The target is a thioredoxin domain-containing protein from Pseudomonadota, and the sequence shown may be only one domain of it.

Target sequence: MASLHPPLCDFGWHAPDFDLPGTDGQRHTLASLRGPKGLVIVFICNHCPFVQAIAARLVRDARDLQAKGIGFAAISSNDVVSYPEDGFVEMGDFARHHGFPFPYLFDEDQSVARAYGAVCTPDFFGFNADLALQYRGRLDDTGRGQPKPDARRELFEAMVQVADTGRGPAEQIASIGCSLKWKV

Starting binder sequence, a 66-residue minibinder: QKRKRYRPKSKEYREYLEDIAREYGAEDFELIPLNKELNIAVIEFYDKDGEEIAVLFMEAEMEEIR

Structure prediction before any mutation:
């Protein structure tokens, strides 16, 4: 390995489809979510302190990516019996509080998280225009300490490259978060 | 309940995990294989009380430790 970080992206892996309810009152699929230049899916939850710490920057970067023709959606897959604060009504409150410019989808039976191989919140999946995976890294340099005003916008820069070339960067740094809360 | 324990074969990847542990104040971490054929694992980080404080996804060759 010449890289300082372990590889984590299965380049070219095709996005599994789904049909999930959003807090916007609509159901969403890859067809309704994808942009002409790509798609980002992020697994989050409402109560995760890692998600809460990045929420404003997540929204900023999502808006900027949408402006570049890249679709964006968030999915919550946590077990809501054990973690009621992650429930669907609470998801709507969370999306409104942070001004989400993208659908926030409820994966109640966790089949979408399982199909994607999601492991934490936040967990980012960046797809090119053909819905082939090109990014599985973090939002930005949050995992190295307190966010800085000039932190490297790693998801944004990677997905701009994906929009321009169809391919993500070879080196990616893993997202760190809370474990996804699986049903017993 | 005596599960096999794993670590990345790469010394550089082990050092990477140790750096993350220091950054987040973790006392320990454990590598949980998800798919040994694809070298897919989750690393769980724990505080001094054994509480999970962070996880991450890793692709790396793994080796069993005693």
């Amino acid at each position: 390995m010449a890289s300082l970080h372990p590889p984590l992206c299965d380049f070219g892996w095709h996005a599994p489809d789904f049909d999930l309810p959003g807090t916007d009152g609509q159901r969403h699929t890859l067809a309704s979510l994808r942009g002409p230049k790509g798609l980002v899916i992020v697994f989050i939850c409402n109560h995760c302190p890692f998600v809460q710490a990045i929420a404003a920057r997540l929204v900023r970067d999502a808006r900027d990516l949408q402006a570049k023709g890249i679709g964006f959606a968030a999915i919550s897959s946590n077990d809501v019996v054990s973690y009621p604060e992650d429930g669907f009504v609470e998801m709507g409150d969370f999306a409104r509080h942070h001004g989400f410019p993208f659908p926030y989808l409820f994966d109640e039976d966790q089949s979408v998280a399982r199909a994607y191989g999601a492991v934490c919140t936040p967990d980012f999946f960046g797809f090119n225009a053909d819905l082939a995976l090109q990014y599985r890294g973090r939002l930005d340099d949050t995992g190295r300490g307190q966010p800085k005003p000039d932190a490297r916008r790693e998801l944004f820069e990677a997905m701009v490259q994906v929009a321009d070339t169809g391919r993500g960067p070879a080196e990616q740094i893993a997202s760190i978060g809370c474990s996804l809360k699986w049903k017993v | 309940q005596k599960r096999k324990r794993y670590r990345p074969k790469s010394k550089e990847y082990r050092e990477y995990l140790e750096d993350i542990a220091r950054e987040y104040g973790a006392e320990d971490f454990e590598l949980i294989p998800l798919n040994k054929e694809l070298n897919i694992a989750v690393i769980e980080f724990y505080d001094k009380d054994g509480e999970e404080i962070a996880v991450l996804f890793m692709e790396a060759e793994m080796e069993e430790i005693r």

Both the structures and the binding outcomes described here were computed from modeled complexes of target and binder; none was measured.

## Round 1: Glu59

The mutation was glutamine in place of Glu59, on the binder's fourth strand. It brought no predicted change, and the template stayed as it was. Glu59 had packed against the target's Pro7 and shared a backbone-to-backbone hydrogen bond with it. Gln59 kept that bond but lost the packing. The two side chains are nearly the same size and differ mainly in charge, so the negative charge was probably doing little here.

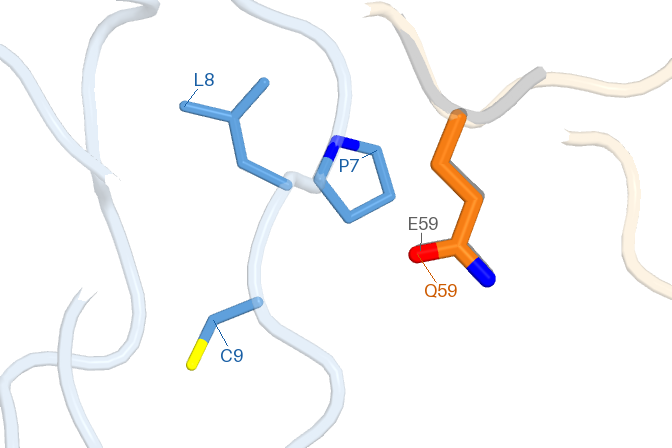
Glutamine in place of the binder's Glu59, with the old side chain in gray, the new one in orange and the target's Pro7, Leu8 and Cys9 in blue. The close-ups each come from a single predicted structure, whose polar contacts are dashed; some don't hold up in repeat predictions, and the text doesn't count them.

## Round 2: Glu52

Next came glutamine in place of Glu52, in a binder loop. The result was a large predicted loss, so the template was kept. Glu52 had made a hydrogen bond to the target's Ser179. Glutamine is similar in size and still polar, but it has no negative charge. The model could not place Gln52 with confidence, so the contacts do not show why so small a swap cost so much.

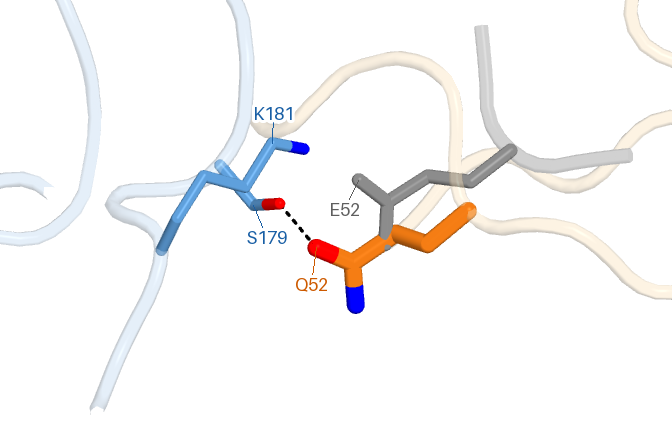
Glutamine in place of the binder's Glu52, near the target's Ser179 and Lys181.

## Round 3: Val55 and Leu56

Two neighbors on the fourth strand changed together: alanine in place of Val55 and methionine in place of Leu56. This pair gave a predicted gain and became the new template. Val55 had packed on the target's Cys120 and Ser179 and formed a backbone-to-backbone hydrogen bond with Gly177. Ala55 kept the bond and the Ser179 contact but let go of Cys120. Met56 packed on the target's Ile176, just as Leu56 had. Meanwhile the binder's Glu52 settled against Ser179 and its side chain bonded to that residue's backbone. The smaller Ala55 may have made room for this, but the two mutations were not separated, so neither can claim the gain.

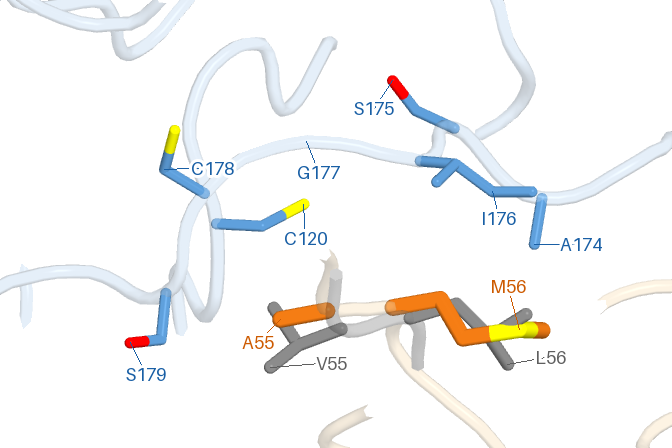
Alanine in place of Val55 and methionine in place of Leu56, with target residues Cys120 and Ala174 through Ser179.

## Round 4: Leu38 and Glu59

Lysine in place of Leu38, in a loop, was combined with glutamine in place of Glu59. Together they produced a predicted gain, and the pair entered the template. Neither Leu38 nor Lys38 held a steady contact with the target. At position 59, the glutamate's packing on the target's Pro7 gave way to looser proximity to Pro6, Pro7 and Leu8. These contacts do not explain the improvement. The same change at 59 had made no difference by itself, which draws attention to Lys38, but that earlier test used a different template and so does not settle the matter.

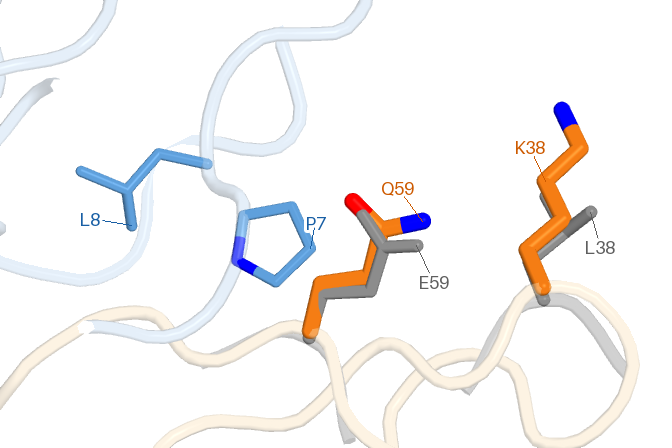
Lysine in place of Leu38 and glutamine in place of Glu59, with the target's Pro7 and Leu8.

## Round 5: Tyr16 and Phe57

Phenylalanine in place of Tyr16, on the first helix, was tried with tryptophan in place of Phe57, on the fourth strand. A large predicted loss followed, and the template stood. Tyr16 had packed on the target's His5 and Pro6; Phe16 moved to Met1 and Leu4. Phe57 had packed on Leu8, Val119 and Arg136. Trp57 kept only Arg136 from that set, adding Pro7, Ala174 and a hydrogen bond to the backbone of Arg136. The binder's Glu52 also lost its salt bridge with the target's Lys181. Tryptophan was perhaps too large for the space Phe57 had filled, though the change at 16 may share the blame.

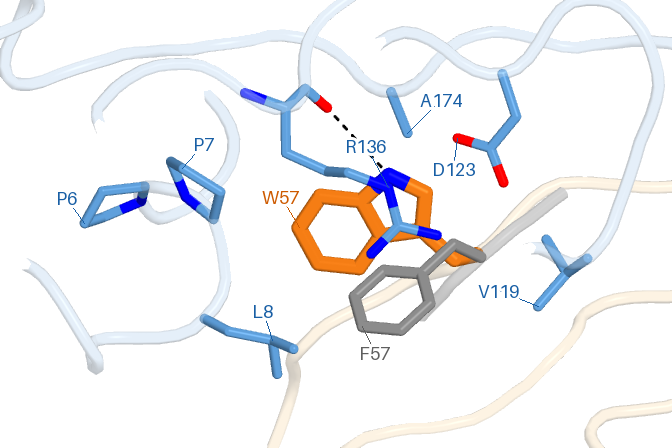
Tryptophan in place of the binder's Phe57, with the target's Pro6, Pro7, Leu8, Val119, Asp123, Arg136 and Ala174.

## Round 6: Tyr16 and Phe57

The same two positions changed again, with valine in place of Tyr16 and glutamine in place of Phe57. There was a predicted loss, and the template remained. Val16 touched the target's Ser3 instead of His5 and Pro6. Gln57 formed a hydrogen bond to Arg136 but gave up the packing on Leu8 and Val119. A polar side chain is a poor match for those two nonpolar residues, which may be part of the reason. Again, the pair was not split.

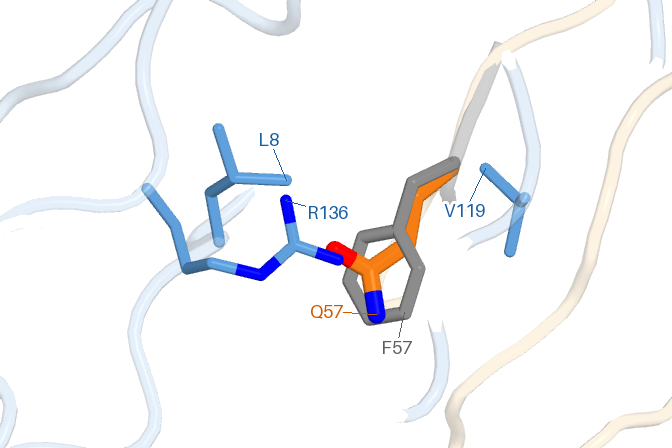
Glutamine in place of the binder's Phe57, with the target's Leu8, Val119 and Arg136.

## Round 7: Ala60

The mutation was glycine in place of Ala60, near the end of the fourth strand. It caused a large predicted loss and was not adopted. Neither residue held a steady contact with the target, so any effect had to be indirect. Elsewhere, the binder's Tyr13 and Tyr16 came away from the target's Pro6, and Ile20 from Ile176, while Phe45 and Ala54 moved onto Ile176. Why removing one methyl group should matter this much is not clear from the contacts.

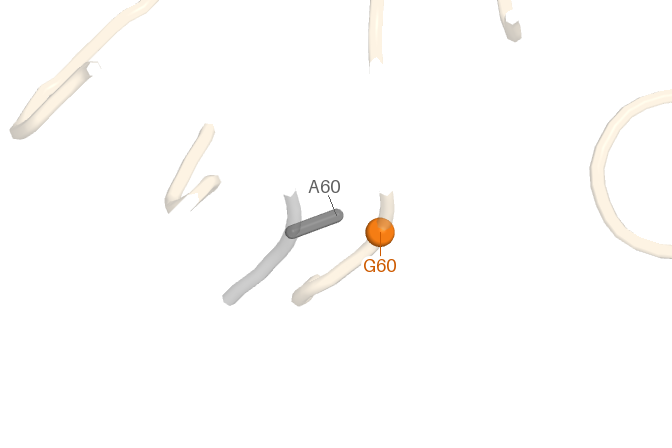
Glycine in place of the binder's Ala60, where no target residue is close enough to be drawn.

## Round 8: Leu34 and Glu52

Methionine in place of Leu34, on the second strand, was paired with proline in place of Glu52. The prediction was essentially level, and the template did not change. Met34 packed on the target's Val119, which Leu34 had only approached. Pro52 had no steady contact, whereas Glu52 had made hydrogen bonds to Ser179 and its backbone and a salt bridge with Lys181. The new nonpolar contact at 34 may have offset those losses, but only separate tests could show it.

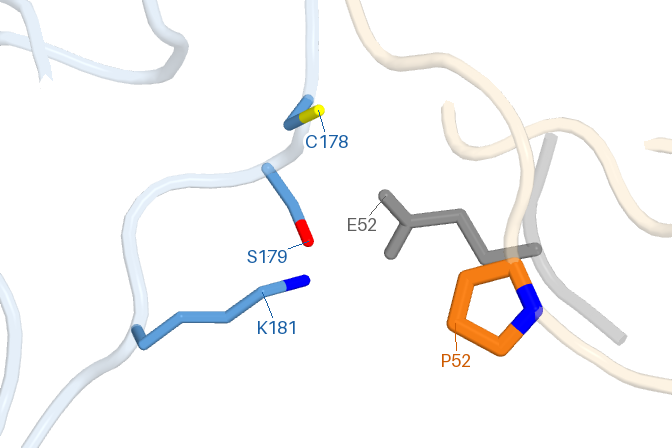
Proline in place of the binder's Glu52, with the target's Cys178, Ser179 and Lys181.

## Round 9: Met56 and Gln59

On the fourth strand, asparagine in place of Met56 joined valine in place of Gln59. The pair suffered a large predicted loss, leaving the template untouched. Met56 had packed on the target's Ile176; Asn56 was merely near Ala174 and Ser175. Val59 gained packing on Pro6, yet the binder's Tyr16 lost Pro6 and Ile20 lost Ile176. Asparagine is shorter and polar, so it was likely a poor partner for a nonpolar isoleucine, although Val59 could have contributed.

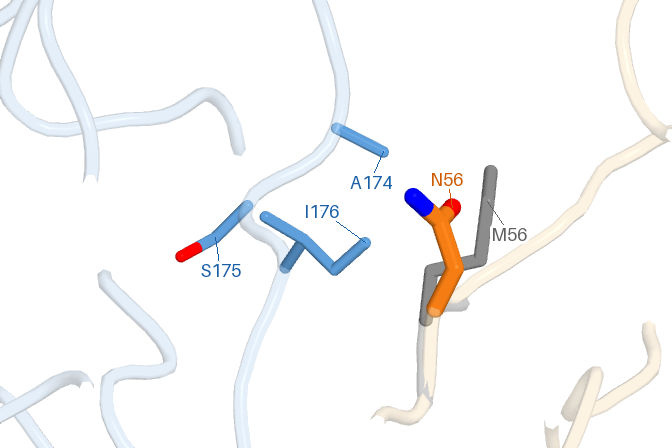
Asparagine in place of the binder's Met56, with the target's Ala174, Ser175 and Ile176.

## Round 10: Ala55 and Phe57

This round put proline in place of Ala55 and arginine in place of Phe57. The outcome was a large predicted loss, and the template held. Ala55 had contributed the backbone bond with the target's Gly177 and packing on Ser179, while Phe57 had covered Leu8, Val119 and Arg136. Neither replacement could be placed with confidence. One plausible problem is charge, since Arg57 would have brought a second positive group toward the target's Arg136.

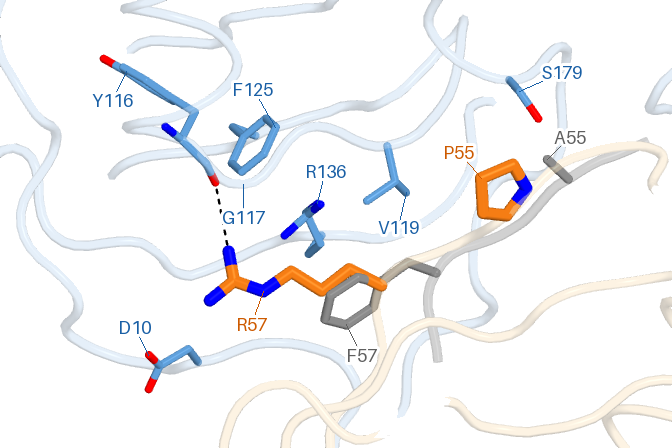
Proline in place of Ala55 and arginine in place of Phe57, with target residues including Gly117, Val119, Arg136 and Ser179.

## Round 11: Glu44 and Ala54

Proline in place of Glu44, on the third strand, came with leucine in place of Ala54, on the fourth. It was a large predicted loss, so the template continued unchanged. Pro44, like Glu44, was only loosely near the target's Ser179. Leu54 packed firmly on Phe50 and Ile176, but the binder's Tyr24 lost Phe50 and Met56 lost Ile176. The larger leucine may simply have taken space its neighbors had been using.

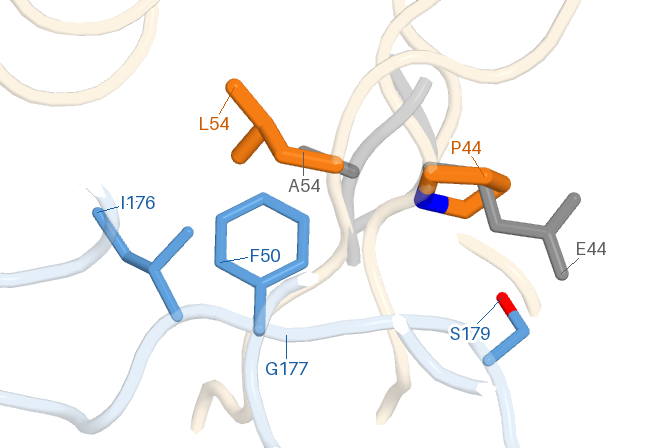
Proline in place of Glu44 and leucine in place of Ala54, with the target's Phe50, Ile176, Gly177 and Ser179.

## Round 12: Leu31

Isoleucine took the place of Leu31, on the second strand. A large predicted loss resulted, and the template was retained. Position 31 had no steady target contact before or after. Farther away, the binder's Tyr16 lost the target's Pro6, Ile20 lost Ile176, and Glu52 lost its salt bridge with Lys181. The two residues are equally large and equally nonpolar, differing only in shape, and the contacts do not reveal how that difference reached the interface.

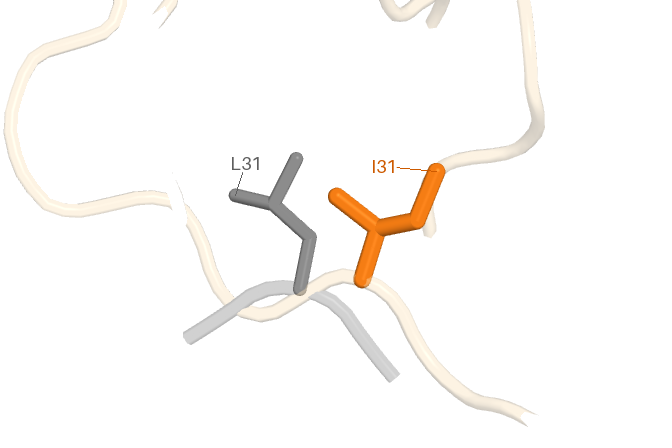
Isoleucine in place of the binder's Leu31, where no target residue is close enough to be drawn.

## Round 13: Glu44

The mutation was arginine in place of Glu44, on the third strand. No predicted change was seen, and the template stayed put. Both side chains lay only loosely near the target's Ser179, though the salt bridge between the binder's Glu52 and the target's Lys181 disappeared. Since reversing the charge made no overall difference, the sign of the charge at 44 probably mattered little.

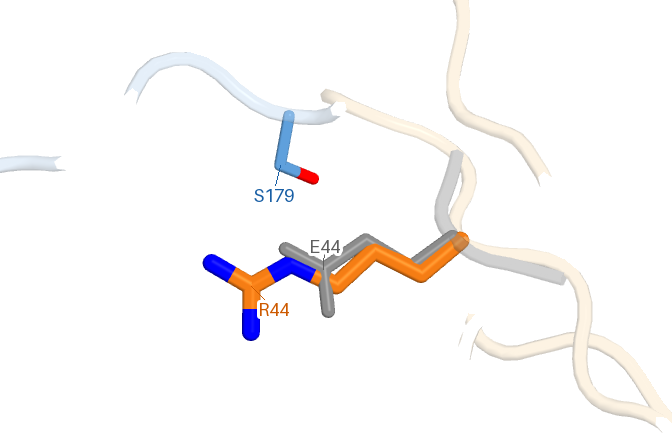
Arginine in place of the binder's Glu44, with the target's Ser179.

## Round 14: Ala55

Glycine was put in place of Ala55, on the fourth strand. This single mutation gave a predicted loss, and the template was kept. Gly55 preserved the backbone-to-backbone bond with the target's Gly177 but lost the packing on Ser179. Alanine's small methyl group was therefore probably worth having.

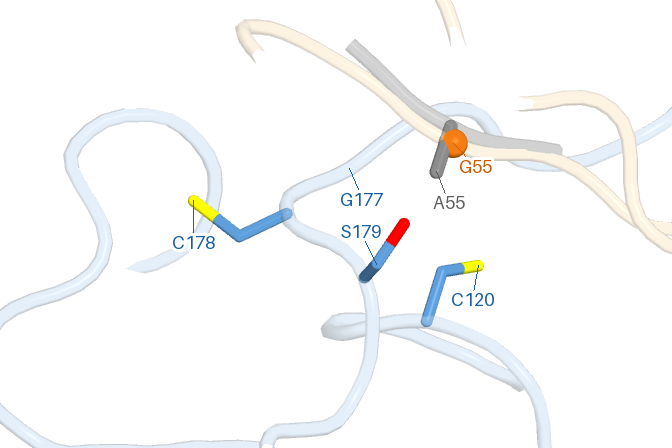
Glycine in place of the binder's Ala55, with the target's Cys120, Gly177, Cys178 and Ser179.

## Round 15: Glu44

Isoleucine replaced Glu44 on the third strand. On its own it delivered a predicted gain and became part of the template. Ile44 packed on the target's Ser179, which Glu44 had only neared. The binder's Leu34 also packed on Val119, and Phe57 and Gln59 both reached Cys9. In exchange, Ile20 lost Ile176, Met58 lost Pro6, and Glu52 lost its packing on Ser179. An uncharged, nonpolar side chain probably sat more easily against the target here.

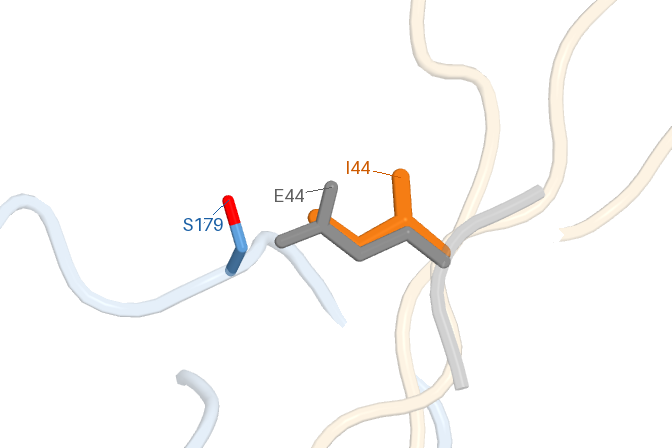
Isoleucine in place of the binder's Glu44, with the target's Ser179.

## Round 16: Glu52 and Phe57

Lysine in place of Glu52 was tested with tyrosine in place of Phe57. They brought a large predicted loss, and the template was left alone. Glu52 had bonded to the target's Ser179 and its backbone and formed a salt bridge with Lys181; Lys52 was only near Ser179. Tyr57 kept Leu8, Val119 and Arg136 but lost Cys9. Putting a positive charge near the target's Lys181 likely hurt, though Tyr57 may also have played a part.

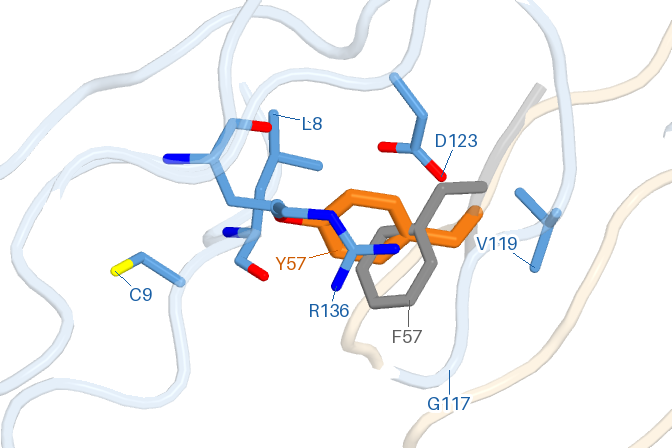
Tyrosine in place of the binder's Phe57, with the target's Leu8, Cys9, Gly117, Val119, Asp123 and Arg136.

## Round 17: Glu12 and Phe57

Phenylalanine in place of Glu12, on the first helix, accompanied tyrosine in place of Phe57. Another large predicted loss came out, and the template persisted. Phe12 found the target's Leu4, where Glu12 had no steady contact. Tyr57 packed on Pro7, Val119 and Arg136, losing Leu8 and Cys9, and the binder's Gln59 lost its hydrogen bonds to Asp10. Tyrosine's added polar group may suit this largely nonpolar patch less well, but Phe12 cannot be cleared.

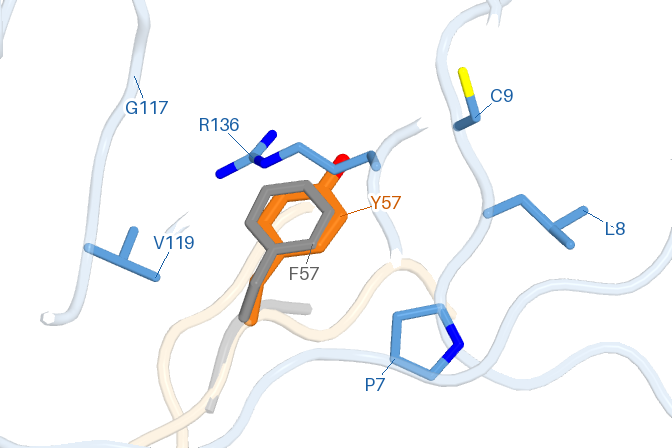
Tyrosine in place of the binder's Phe57, with the target's Pro7, Leu8, Cys9, Gly117, Val119 and Arg136.

## Round 18: Ala54 and Gln59

Asparagine in place of Ala54 was combined with methionine in place of Gln59, both on the fourth strand. The pair met a large predicted loss, and the template stood. Asn54 packed on the target's Phe50 and Ile176, which Ala54 had only neared. Met59 packed on Pro7, Leu8 and Cys9, but Gln59's hydrogen bonds to Asp10 and its backbone were gone. Methionine's nonpolar side chain could not replace them, which may account for some of the loss.

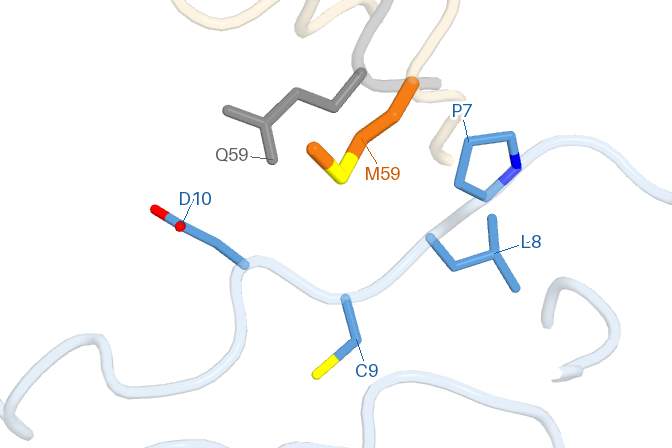
Methionine in place of the binder's Gln59, with the target's Pro7, Leu8, Cys9 and Asp10.

## The best design

The overall best was the template from Round 15, a large predicted gain over the starting design. It carried lysine at 38, isoleucine at 44, alanine at 55, methionine at 56 and glutamine at 59.

Final binder sequence: QKRKRYRPKSKEYREYLEDIAREYGAEDFELIPLNKEKNIAVIIFYDKDGEEIAAMFMQAEMEEIR

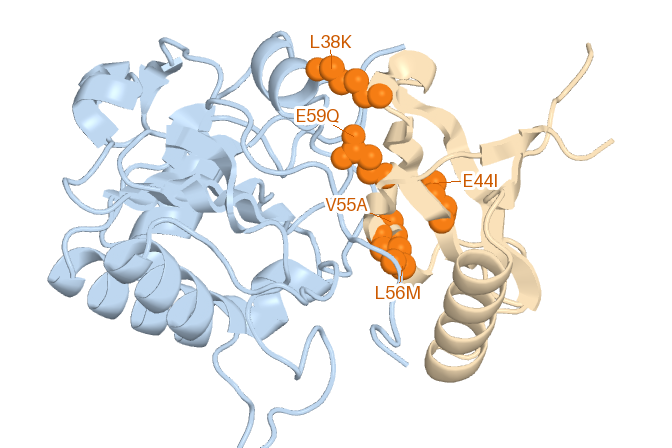
The whole final complex, with the target in pale blue, the binder in pale orange and the side chains that differ from the start as orange spheres.

## What this target wants from a binder

The predictions favored a fourth strand with a distinct job at each position. Position 57 called for phenylalanine against the target's Leu8, Cys9, Val119 and Arg136; tryptophan, glutamine, arginine and tyrosine all came with losses, though always beside a second mutation. Position 55 wanted something small but not absent: glycine alone was worse than alanine, and proline appeared in a losing pair. Position 56 accepted leucine or methionine near Ile176, while asparagine fell in a losing pair. At 54, alanine outlasted the larger leucine and asparagine, also tested only in pairs. Glutamine at 59 offered hydrogen bonds to Asp10 that valine and methionine could not.

Beyond that strand, isoleucine at 44 had the clearest support, having gained by itself where arginine changed nothing. Glutamate at 52 suited Ser179 and Lys181, and glutamine alone was much worse, but proline's level result in a pair leaves its importance less certain. Lysine at 38 arrived in a winning pair and remains unproven alone.

The predictions advise against adding positive charge near Lys181 or Arg136, putting polar groups against the nonpolar patches, or crowding position 54. They also favor leaving Leu31 and Ala60 alone: neither touched the target, yet changing either was costly.